The target's N-terminal methionine sits right in the binding site, on a strand flanked by a helix and exposed loops. The target is L-rhamnose mutarotase from Eubacteriales, possibly just one domain of it, and the binder is an antibody Fv.

Target sequence: MRIGRVVKVKADMKERYKQLHAKPWAEVTKAIHDCNIKNFSIYLKGELLFSYFEYIGDNYAQDMKALDELTKDWLKETDQCQEPVEGALEGELWSVMEEVFYQE

Starting binder: VH: EVQLLESGGGLVQPGGSLRLSCAASGFTFSKTIMTWVRQAPGKGLEWVSSINNDGSSTYYADSVKGRFTISRDNSKNTLYLQMNSLRAEDTAVYYCAKIILDFYIGRAIGLWGRGTLVTVSS VL: DIQMTQSPSSLSASVGDRVTITCRASQSINGLLNWYQQKPGKAPKLLIYAASSLQSGVPSRFSGSGSGTDFTLTISSLQPEDFATYYCQQAFNYSGTFGQGTKLEIK

The two are predicted to dock like this:
């Protein structure tokens, strides 16, 4: 299952965000792997962050709940840098994007 | 306090048209995904159509594609279903429904209206 | 299209019984499955989302489990108000396909 998402980075937190992801905490990289996520990448253009990852498990909701708990301190750091895009749904930080093209 | 109220149902002949309306209150309508679900008398639930928050994406069940059009007016907090070329098999209670998100991509119907009956009969 | 098959189609039980209802998807849906309760003449009500998450205000005697293609709704001790029709729904794509329903009747 392929997931593409978009969020805004706060203008004064852009450098902090890049610093955090240049040296991710070891527990975070382990948690991402253990929760069946692979090929995880994040792209920055202007004030937009685009993330892509592939989920390879069989219970996405359960694994995402476990990931959130395992990475809660990391998320406290990254959530400070992020804000919803315009047009985000109610309660959404990262907005999930519709896949319009895929080639193996 | 959160409410969805459907209207516009009634008796119509095959080949006819009806427009259903759904008045929303108690939540930020312009930030929600909305859906129509129908239930024929004595039968199960059938998804009909969904529309994203700004109306730019619409989705239809194959059974209604080309005949039904979902739309919304965010300035009036109102969801619509235009039903054309009605058939007997379209006879059902039509529910307006609000989607809630779960775990980033999960979609559930968190609130249902009371429904409006559409009867297609000659 | 993802097909959702519920079992059984109907079931009789007594107050206090433990009841299980199953739902099978025609393909893996990654735990993205909802359960609804509907009483006669009423709109459906969400019970469980994402296979196992209990909706706010739903009694703790309701629980959900499963992964891949096979999912279960469990009522640990039936109450008189639990006699209803239950529907599963896949939330894996925008189509939101429902199972055919399971009618739970008083014995």
């Amino acid at each position: 299952m392929r997931i593409g998402r978009v969020v805004k980075v706060k203008a004064d937190m852009k450098e902090r965000y890049k610093q955090l992801h240049a040296k991710p905490w070891a527990e975070v990289t382990k948690a991402i792997h253990d929760c069946n996520i692979k090929n995880f990448s994040i792209y920055l253009k202007g004030e937009l962050l685009f993330s892509y990852f592939e989920y390879i498990g069989d219970n996405y909701a359960q694994d995402m709940k476990a990931l959130d708990e395992l990475t809660k301190d990391w998320l406290k750091e990254t959530d400070q840098c992020q804000e919803p895009v315009e047009g985000a749904l109610e309660g959404e930080l990262w907005s999930v994007m519709e896949e319009v093209f895929y080639q193996e | 306090e959160v409410q969805l109220l459907e209207s516009g149902g009634g008796l119509v002949q095959p080949g006819g048209s009806l427009r259903l309306s759904c008045a929303a209150s108690g939540f930020t309508f312009s930030k929600t995904i909305m859906t129509w679900v129908r239930q024929a008398p004595g039968k199960g639930l059938e998804w009909v159509s969904s529309i994203n928050n700004d109306g730019s994406s619409t989705y239809y069940a194959d059974s209604v594609k080309g005949r039904f059009t979902i739309s919304r007016d965010n300035s009036k907090n109102t969801l619509y279903l235009q039903m054309n070329s009605l058939r007997a098999e379209d006879t059902a209670v039509y529910y307006c429904a609000k989607i809630i998100l779960d775990f980033y991509i999960g979609r559930a119907i968190g609130l249902w209206g009371r429904g409006t009956l559409v009867t297609v009969s000659s | 299209d993802i097909q959702m098959t519920q079992s059984p189609s109907s079931l009789s039980a007594s107050v206090g019984d433990r009841v299980t209802i199953t739902c099978r998807a025609s393909q893996s849906i990654n735990g993205l499955l909802n359960w609804y309760q509907q009483k006669p003449g009423k709109a459906p009500k969400l019970l469980i989302y994402a296979a196992s998450s209990l909706q706010s205000g739903v009694p703790s005697r309701f629980s959900g489990s499963g992964s891949g293609t096979d999912f279960t709704l469990t009522i640990s001790s039936l109450q008189p108000e639990d006699f209803a029709t239950y529907y599963c729904q896949q939330a894996f794509n925008y189509s939101g396909t429902f199972g055919q329903g399971t009618k739970l009747e008083i014995k």

All structures and binding effects here are model predictions, so experiments might show something different. Binder residues are marked HC (heavy chain) or LC (light chain), and unmarked residues are the target's. Numbering runs sequentially along each chain.

At the start, the HC loops meet the target's G87–E90 loop and the helix carrying Y60, A61 and K65, while the LC lies against M1 and D58. This design is the first lead, and each trial mutates the current lead.

## Trial 1

Is a variant with HC L101->V, LC N30->Y and LC S53->D likely to gain or lose affinity? HC L101, in CDR-H3, rests on L89. LC N30, in CDR-L1, touches M1 and Y55 and shares a backbone hydrogen bond with Y60, while LC S53, in CDR-L2, has no steady contact.

It is likely to gain, and it becomes the current lead. HC V101 still meets L89, LC Y30 keeps the old contacts and adds a hydrogen bond to the M1 backbone, and LC D53 forms a salt bridge with K65. Either new polar contact could explain the gain.

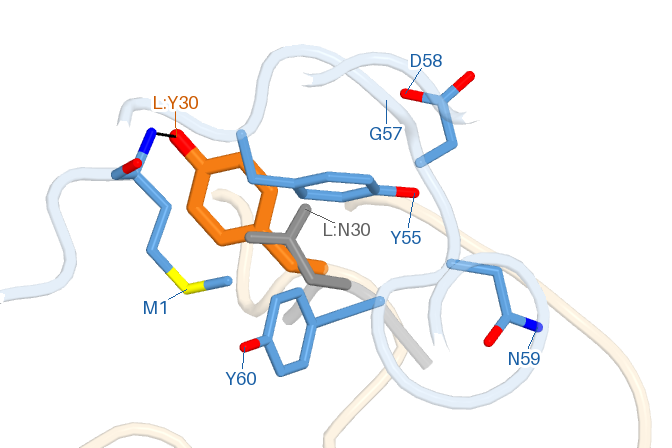
LC N30->Y beside M1, Y55 and Y60, with the old side chain gray, the new one orange and target residues blue. Each close-up shows one of several predicted models, with close polar atoms joined by dashes; the text counts only contacts that most of the models share.

## Trial 2

Would passing over HC Y104->F with LC G31->W mean missing a better binder? HC Y104, in CDR-H3, only grazes R5, Y60, D68 and V96. LC G31 bonds backbone to backbone with D58.

No, predicted binding falls sharply. HC F104 reaches Y60 and M64, and LC W31 covers M1, Y55 and Y60, but the D58 bond disappears. LC Y30 loses Y55 and Y60, and HC V101 leaves L89. A bulky ring in place of glycine probably dislodges its neighbour.

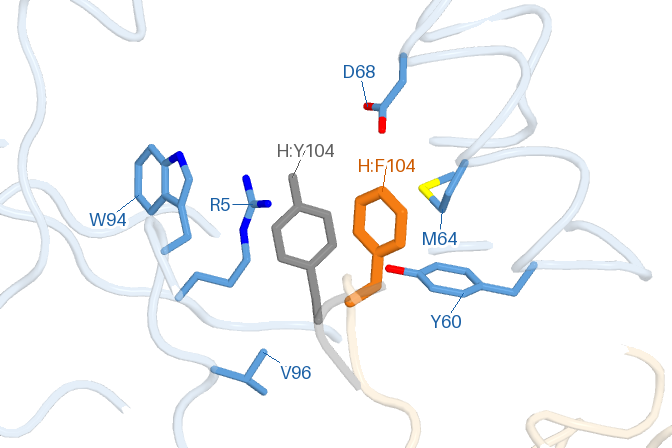
HC Y104->F among R5, Y60, M64 and V96.

## Trial 3

Is a variant with HC F103->G, HC Y104->L and HC I105->G at least as good as the current lead? In this stretch of CDR-H3, HC F103 leans on A61 and K65, HC Y104 is loosely placed, and HC I105 contacts M1, I3, Y60 and V96.

Yes, it roughly matches in predicted binding, though the lead stays. The glycines make almost no contact, while HC L104 settles on M64 and K65. The leucine may compensate, or the removed side chains may contribute less than their contacts suggest.

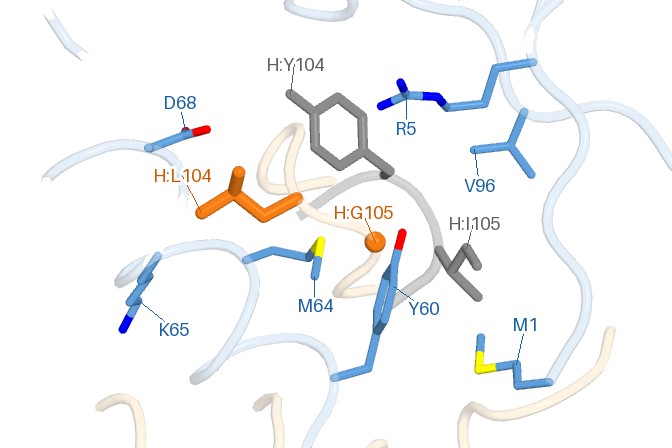
HC Y104->L and HC I105->G near M1, Y60, M64 and K65.

## Trial 4

How do HC K31->S, HC I105->L and LC Y30->N change binding? HC K31, in CDR-H1, touches E90 and bonds to its backbone. HC I105 lies in the hydrophobic patch around M1, and LC Y30 engages M1, Y55 and Y60.

They are predicted to erode it severely. HC S31 preserves the E90 contacts, but HC L105 loses its hold, LC N30 retains only Y60, and HC F103 leaves the helix. New contacts, including a salt bridge from HC K98 to E90, do not make up for this. Losing the grip on M1 from both chains is a plausible cause.

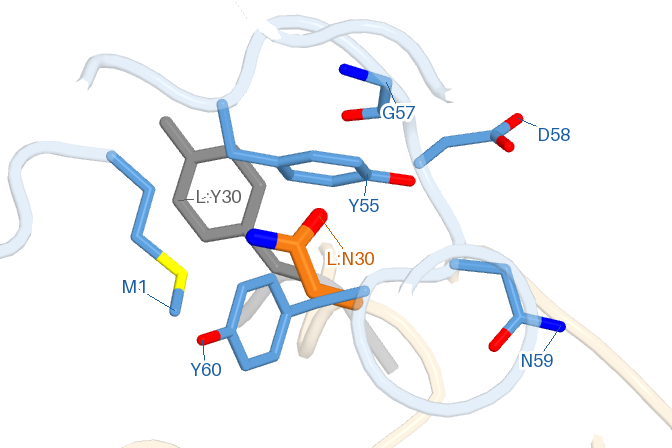
LC Y30->N beside M1, Y55 and Y60.

## Trial 5

Should we expect LC Y30->P with LC L32->F to raise or lower affinity? The tyrosine lies on M1 and Y55, while the leucine just brushes M1 and Y60.

Expect it to fall. LC F32 now presses on M1 and Y60. LC P30 keeps the Y60 backbone bond and touches D58, but gives up M1 and Y55, and CDR-H3 loses contact with M1, A61 and K65. A ring at LC 32 appears not to replace one at LC 30.

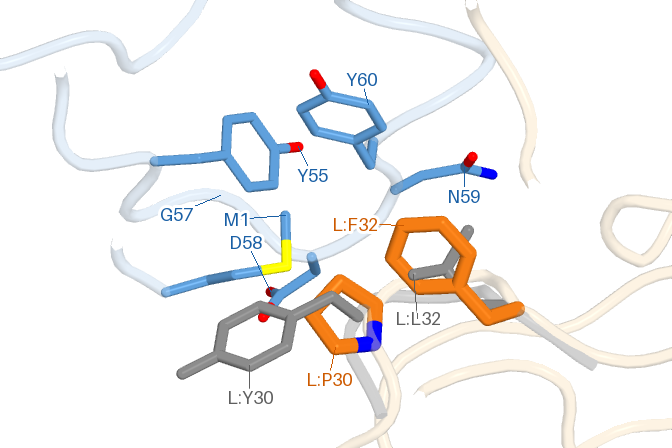
LC Y30->P and LC L32->F near M1, Y55, D58 and Y60.

## Trial 6

If we set aside HC Y59->H, LC G31->K and LC F92->I, do we miss a better binder? HC Y59, in CDR-H2, hydrogen-bonds to E98. LC G31 holds the D58 backbone, and LC F92, in CDR-L3, rests on M1.

No, this variant is predicted to be far worse. It cannot be placed reliably on the target, so there are no new contacts to read. Replacing LC G31 is a suspect again, although the other mutations could contribute.

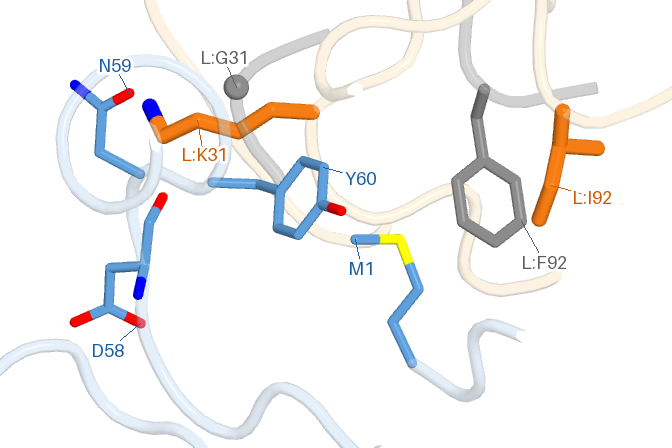
LC G31->K and LC F92->I with M1, D58, N59 and Y60.

## Trial 7

Does HC Y104->I with LC L32->V reach the bar set by the current lead? Both old residues sit lightly, the tyrosine near R5, Y60, D68 and V96, and the leucine near M1 and Y60.

No, its predicted binding falls short. HC I104 meets Y60 and M64, but the shorter LC V32 has no steady contact and HC F103 loses K65. Extra hydrophobic contact at HC 104 seems insufficient by itself.

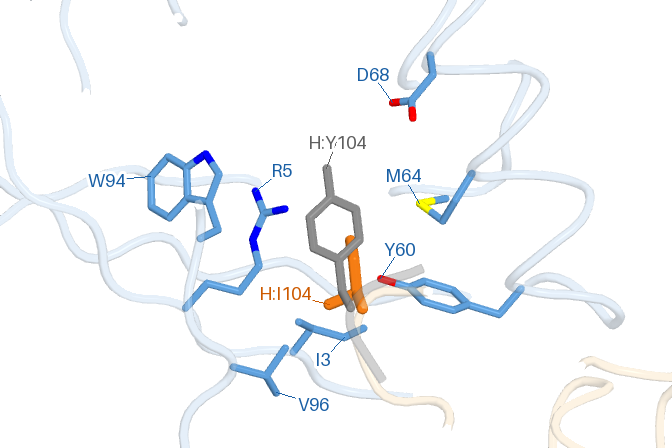
HC Y104->I among R5, Y60, M64 and V96.

## Trial 8

What do HC T28->H and HC I105->M do to binding? HC T28, in CDR-H1, skims E90, and HC I105 contacts M1, I3, Y60 and V96.

Predicted binding stays about level, and the lead is unchanged. HC H28 hydrogen-bonds to E90, while HC M105 finds no stable partner. HC F103 leaves the helix as HC Y104 picks up K65. Gains and losses may cancel, and the isoleucine again looks dispensable.

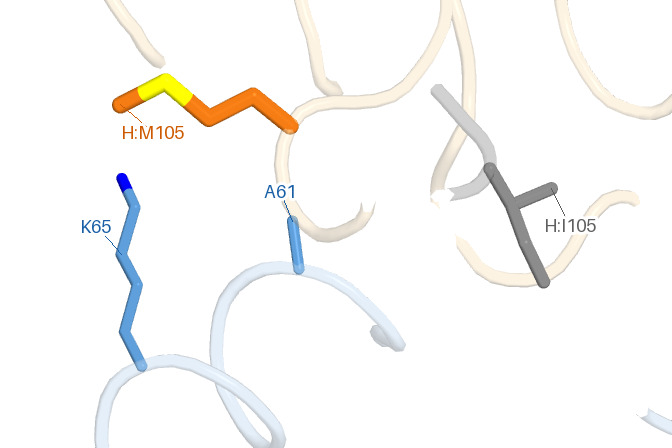
HC I105->M with A61 and K65, the old binder laid onto the new pose.

## Trial 9

Which way is affinity likely to move with HC N53->L and HC F103->H? The asparagine, in CDR-H2, hydrogen-bonds to the G87 backbone and touches L89. The phenylalanine lies on A61 and K65.

It is likely to drop. HC L53 keeps L89, but its side chain cannot form a hydrogen bond. HC H103 trades its packing for a bond to D68. Since losing that packing was tolerated before, the missing G87 bond is the likelier cause.

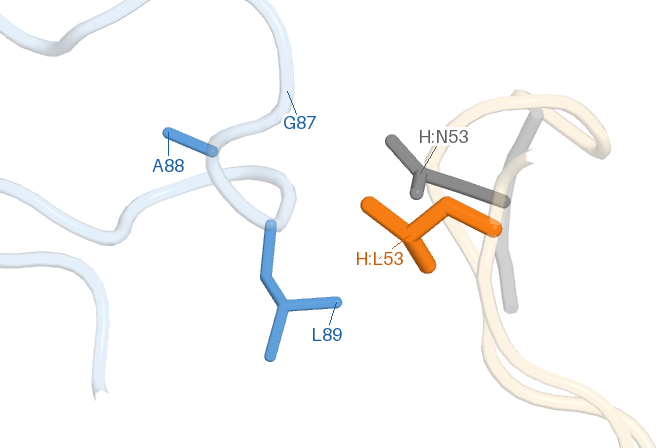
HC N53->L beside G87, A88 and L89.

## Trial 10

Would skipping HC N53->L, LC Y30->W and LC G31->H cost us a better binder? The old residues hydrogen-bond to the target's backbone, HC N53 at G87, LC Y30 at M1 and Y60, and LC G31 at D58.

No, predicted binding is much poorer, and no trustworthy pose emerges. The cause is therefore uncertain, but the result fits the idea that CDR-L1 has little room for added bulk.

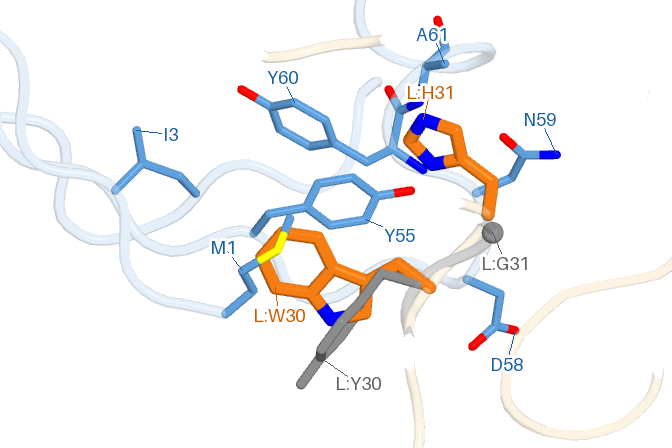
LC Y30->W and LC G31->H near M1, Y55, D58 and Y60, the variant laid onto the earlier design's pose.

## Trial 11

Can HC F103->V, HC R107->L and HC G110->P keep up with the current lead? Of these CDR-H3 residues, only HC F103 steadily touches the target, at A61 and K65.

Yes, the prediction is about even, and the lead stays. None of the new residues makes a lasting contact, which suggests that the ring at HC 103 adds little in this setting.

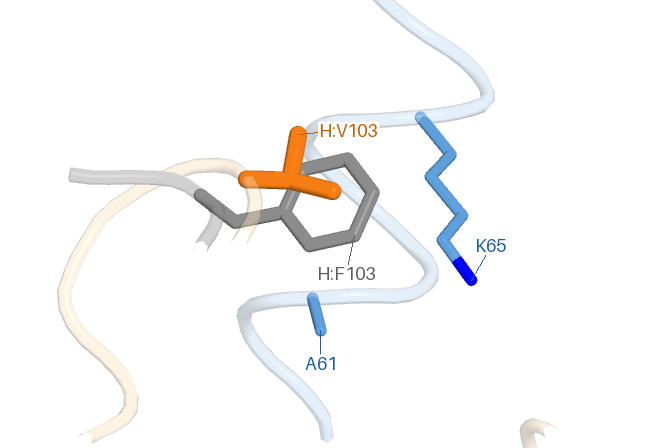
HC F103->V near A61 and K65.

## Trial 12

What is the effect of HC Y59->W with LC F92->Y? HC Y59 lies against E98 and hydrogen-bonds to it, and LC F92 covers M1.

Binding is predicted to hold, so the mutations are not carried forward. HC W59 lets go of E98, LC Y92 stays on M1, and CDR-H3 shifts toward M64 and D68. The E98 bond appears optional, and either ring seems to suit M1.

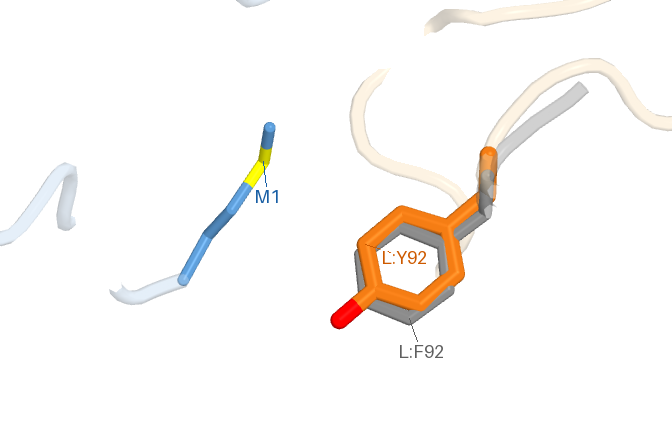
LC F92->Y beside M1.

## Trial 13

Are HC Y104->E and HC G110->D likely to strengthen or weaken binding? The tyrosine still only grazes R5, Y60, D68 and V96, and the glycine has no steady contact.

They are likely to strengthen it, and the variant becomes the current lead. HC E104 forms a salt bridge with R5 and lies against W94, while HC D110 makes no lasting contact. HC F103 gains Y60 and M64, although HC Y59 loses its E98 bond and HC I105 leaves M1. The glutamate probably helps by pairing with a charge that hydrophobic residues left unmatched, but an indirect effect of HC D110 remains possible.

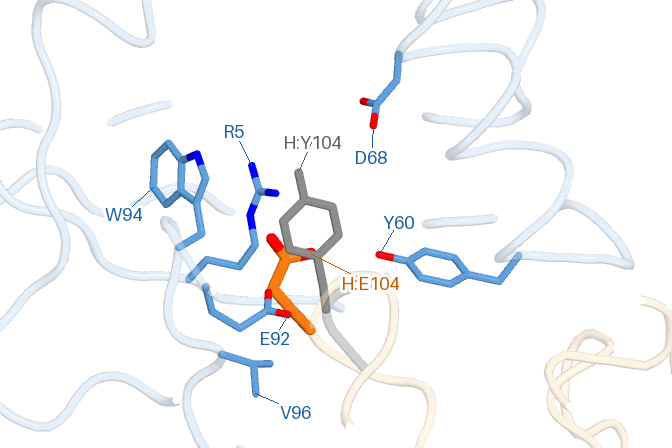
HC Y104->E among R5, Y60, W94 and V96.

## Trial 14

Would leaving out HC F103->Y with HC G106->N mean missing a better binder? HC F103 now lies along Y60, A61, M64 and K65, with a backbone hydrogen bond to Y60. HC G106 has no steady partner.

Yes, it is predicted to bind better and takes over as the current lead. HC Y103 keeps Y60, A61 and K65, while HC N106 stays off the target. HC Y59 regains its E98 bond and HC I105 returns to M1. HC E104 keeps its salt bridge but loses its packing, and LC Y30 loses its bond to M1. These trades do not clearly explain the gain.

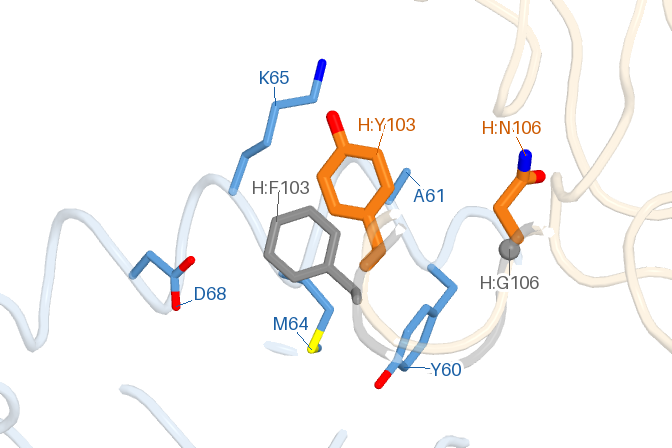
HC F103->Y and HC G106->N near Y60, A61, M64 and K65.

## Trial 15

Does a variant with HC I33->S, HC Y103->G and HC E104->D measure up to the current lead? HC I33, in CDR-H1, rests on L89, HC Y103 lines the helix, and HC E104 pairs with R5.

No, it is predicted to fall far short. HC D104 still bridges to R5 and touches V96, but HC S33 hardly reaches L89, HC K31 slips off that leucine too, and HC G103 only grazes Y60. Glycine at HC 103 was tolerated in an earlier combination, so uncovering L89 is a reasonable suspect, though the shorter acid may also matter.

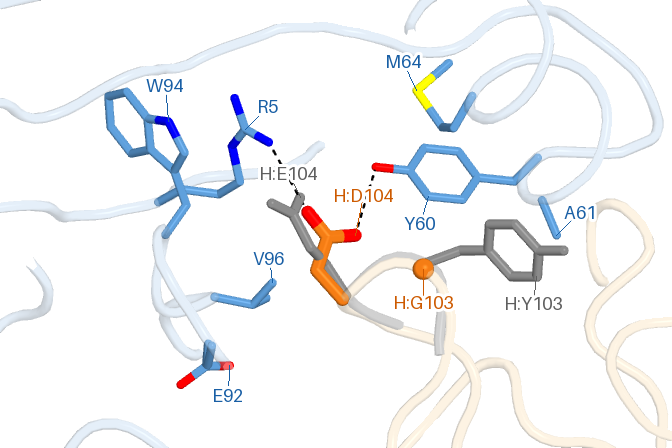
HC E104->D and HC Y103->G near R5, Y60, A61 and V96.

## Trial 16

How do HC I33->V and HC Y59->H affect binding? The isoleucine contacts L89, and the tyrosine bonds to E98.

They leave predicted binding much as it is, and the lead stays. HC V33 still covers L89. HC H59 is only just in touch with E98, but HC S57 supplies a hydrogen bond instead. This suggests that the histidine was not the main problem in trial 6.

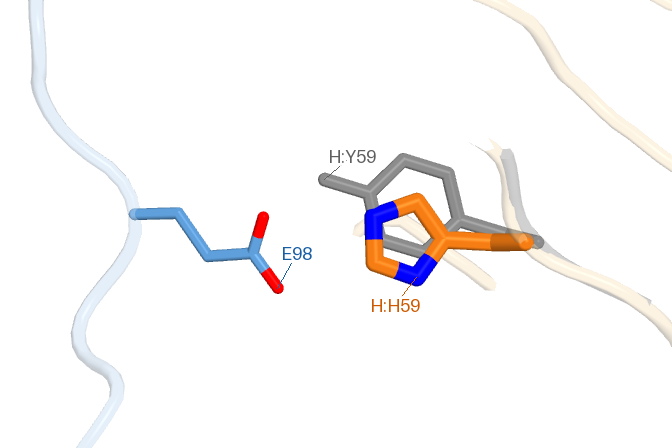
HC Y59->H beside E98.

## Trial 17

Is affinity likely to rise or fall with HC I100->K, HC Y103->F and HC R107->P? HC Y103 lies on Y60, A61 and K65, while the other two CDR-H3 residues have no steady contacts.

It is likely to fall, so the lead stays. None of the new residues holds the target, and HC I105 swaps I3 for V96. Phenylalanine sat on the helix in earlier designs, so the lysine or proline may be reshaping the loop.

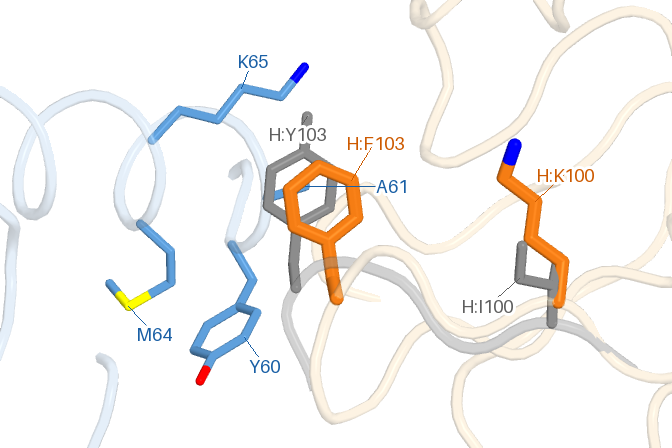
HC Y103->F and HC I100->K near Y60, A61, M64 and K65.

## What the target wants

The best design comes from trial 14. It carries HC L101->V, HC F103->Y, HC Y104->E, HC G106->N, HC G110->D, LC N30->Y and LC S53->D. It is predicted to bind far better than the start, with a confidently modelled interface.

Final binder: VH: EVQLLESGGGLVQPGGSLRLSCAASGFTFSKTIMTWVRQAPGKGLEWVSSINNDGSSTYYADSVKGRFTISRDNSKNTLYLQMNSLRAEDTAVYYCAKIIVDYEINRAIDLWGRGTLVTVSS VL: DIQMTQSPSSLSASVGDRVTITCRASQSIYGLLNWYQQKPGKAPKLLIYAASDLQSGVPSRFSGSGSGTDFTLTISSLQPEDFATYYCQQAFNYSGTFGQGTKLEIK

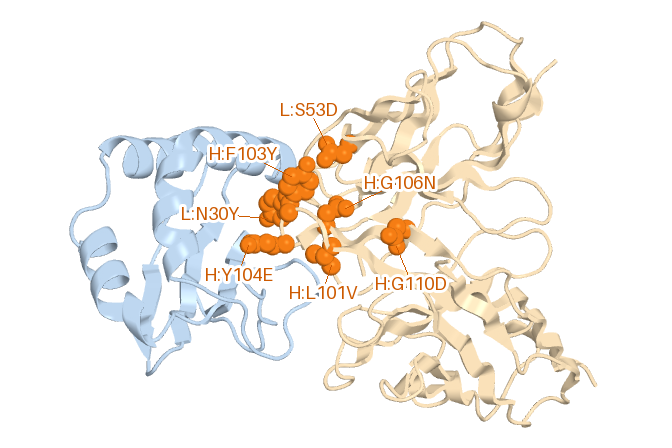
The whole final complex, with the target pale blue, the binder pale orange and the side chains that differ from the start as orange spheres.

Every trial combines mutations, so each preference is an inference. Around M1, Y55 and Y60, the predictions favor tyrosine at LC 30, leucine at LC 32 and an aromatic ring at LC 92, with glycine at LC 31 against the D58 backbone. They favor acids opposite the target's positive charges: glutamate at HC 104 for R5 and aspartate at LC 53 for K65. At L89 they favor branched hydrophobic residues at HC 33 and HC 101, with asparagine at HC 53 bonding to G87.

Tyrosine at HC 103 suits the helix in the best design, though this position, HC 105 and HC 59 all tolerate change in some combinations. The predictions argue against adding a side chain at LC 31, replacing LC Y30 or HC N53, and leaving L89 uncovered.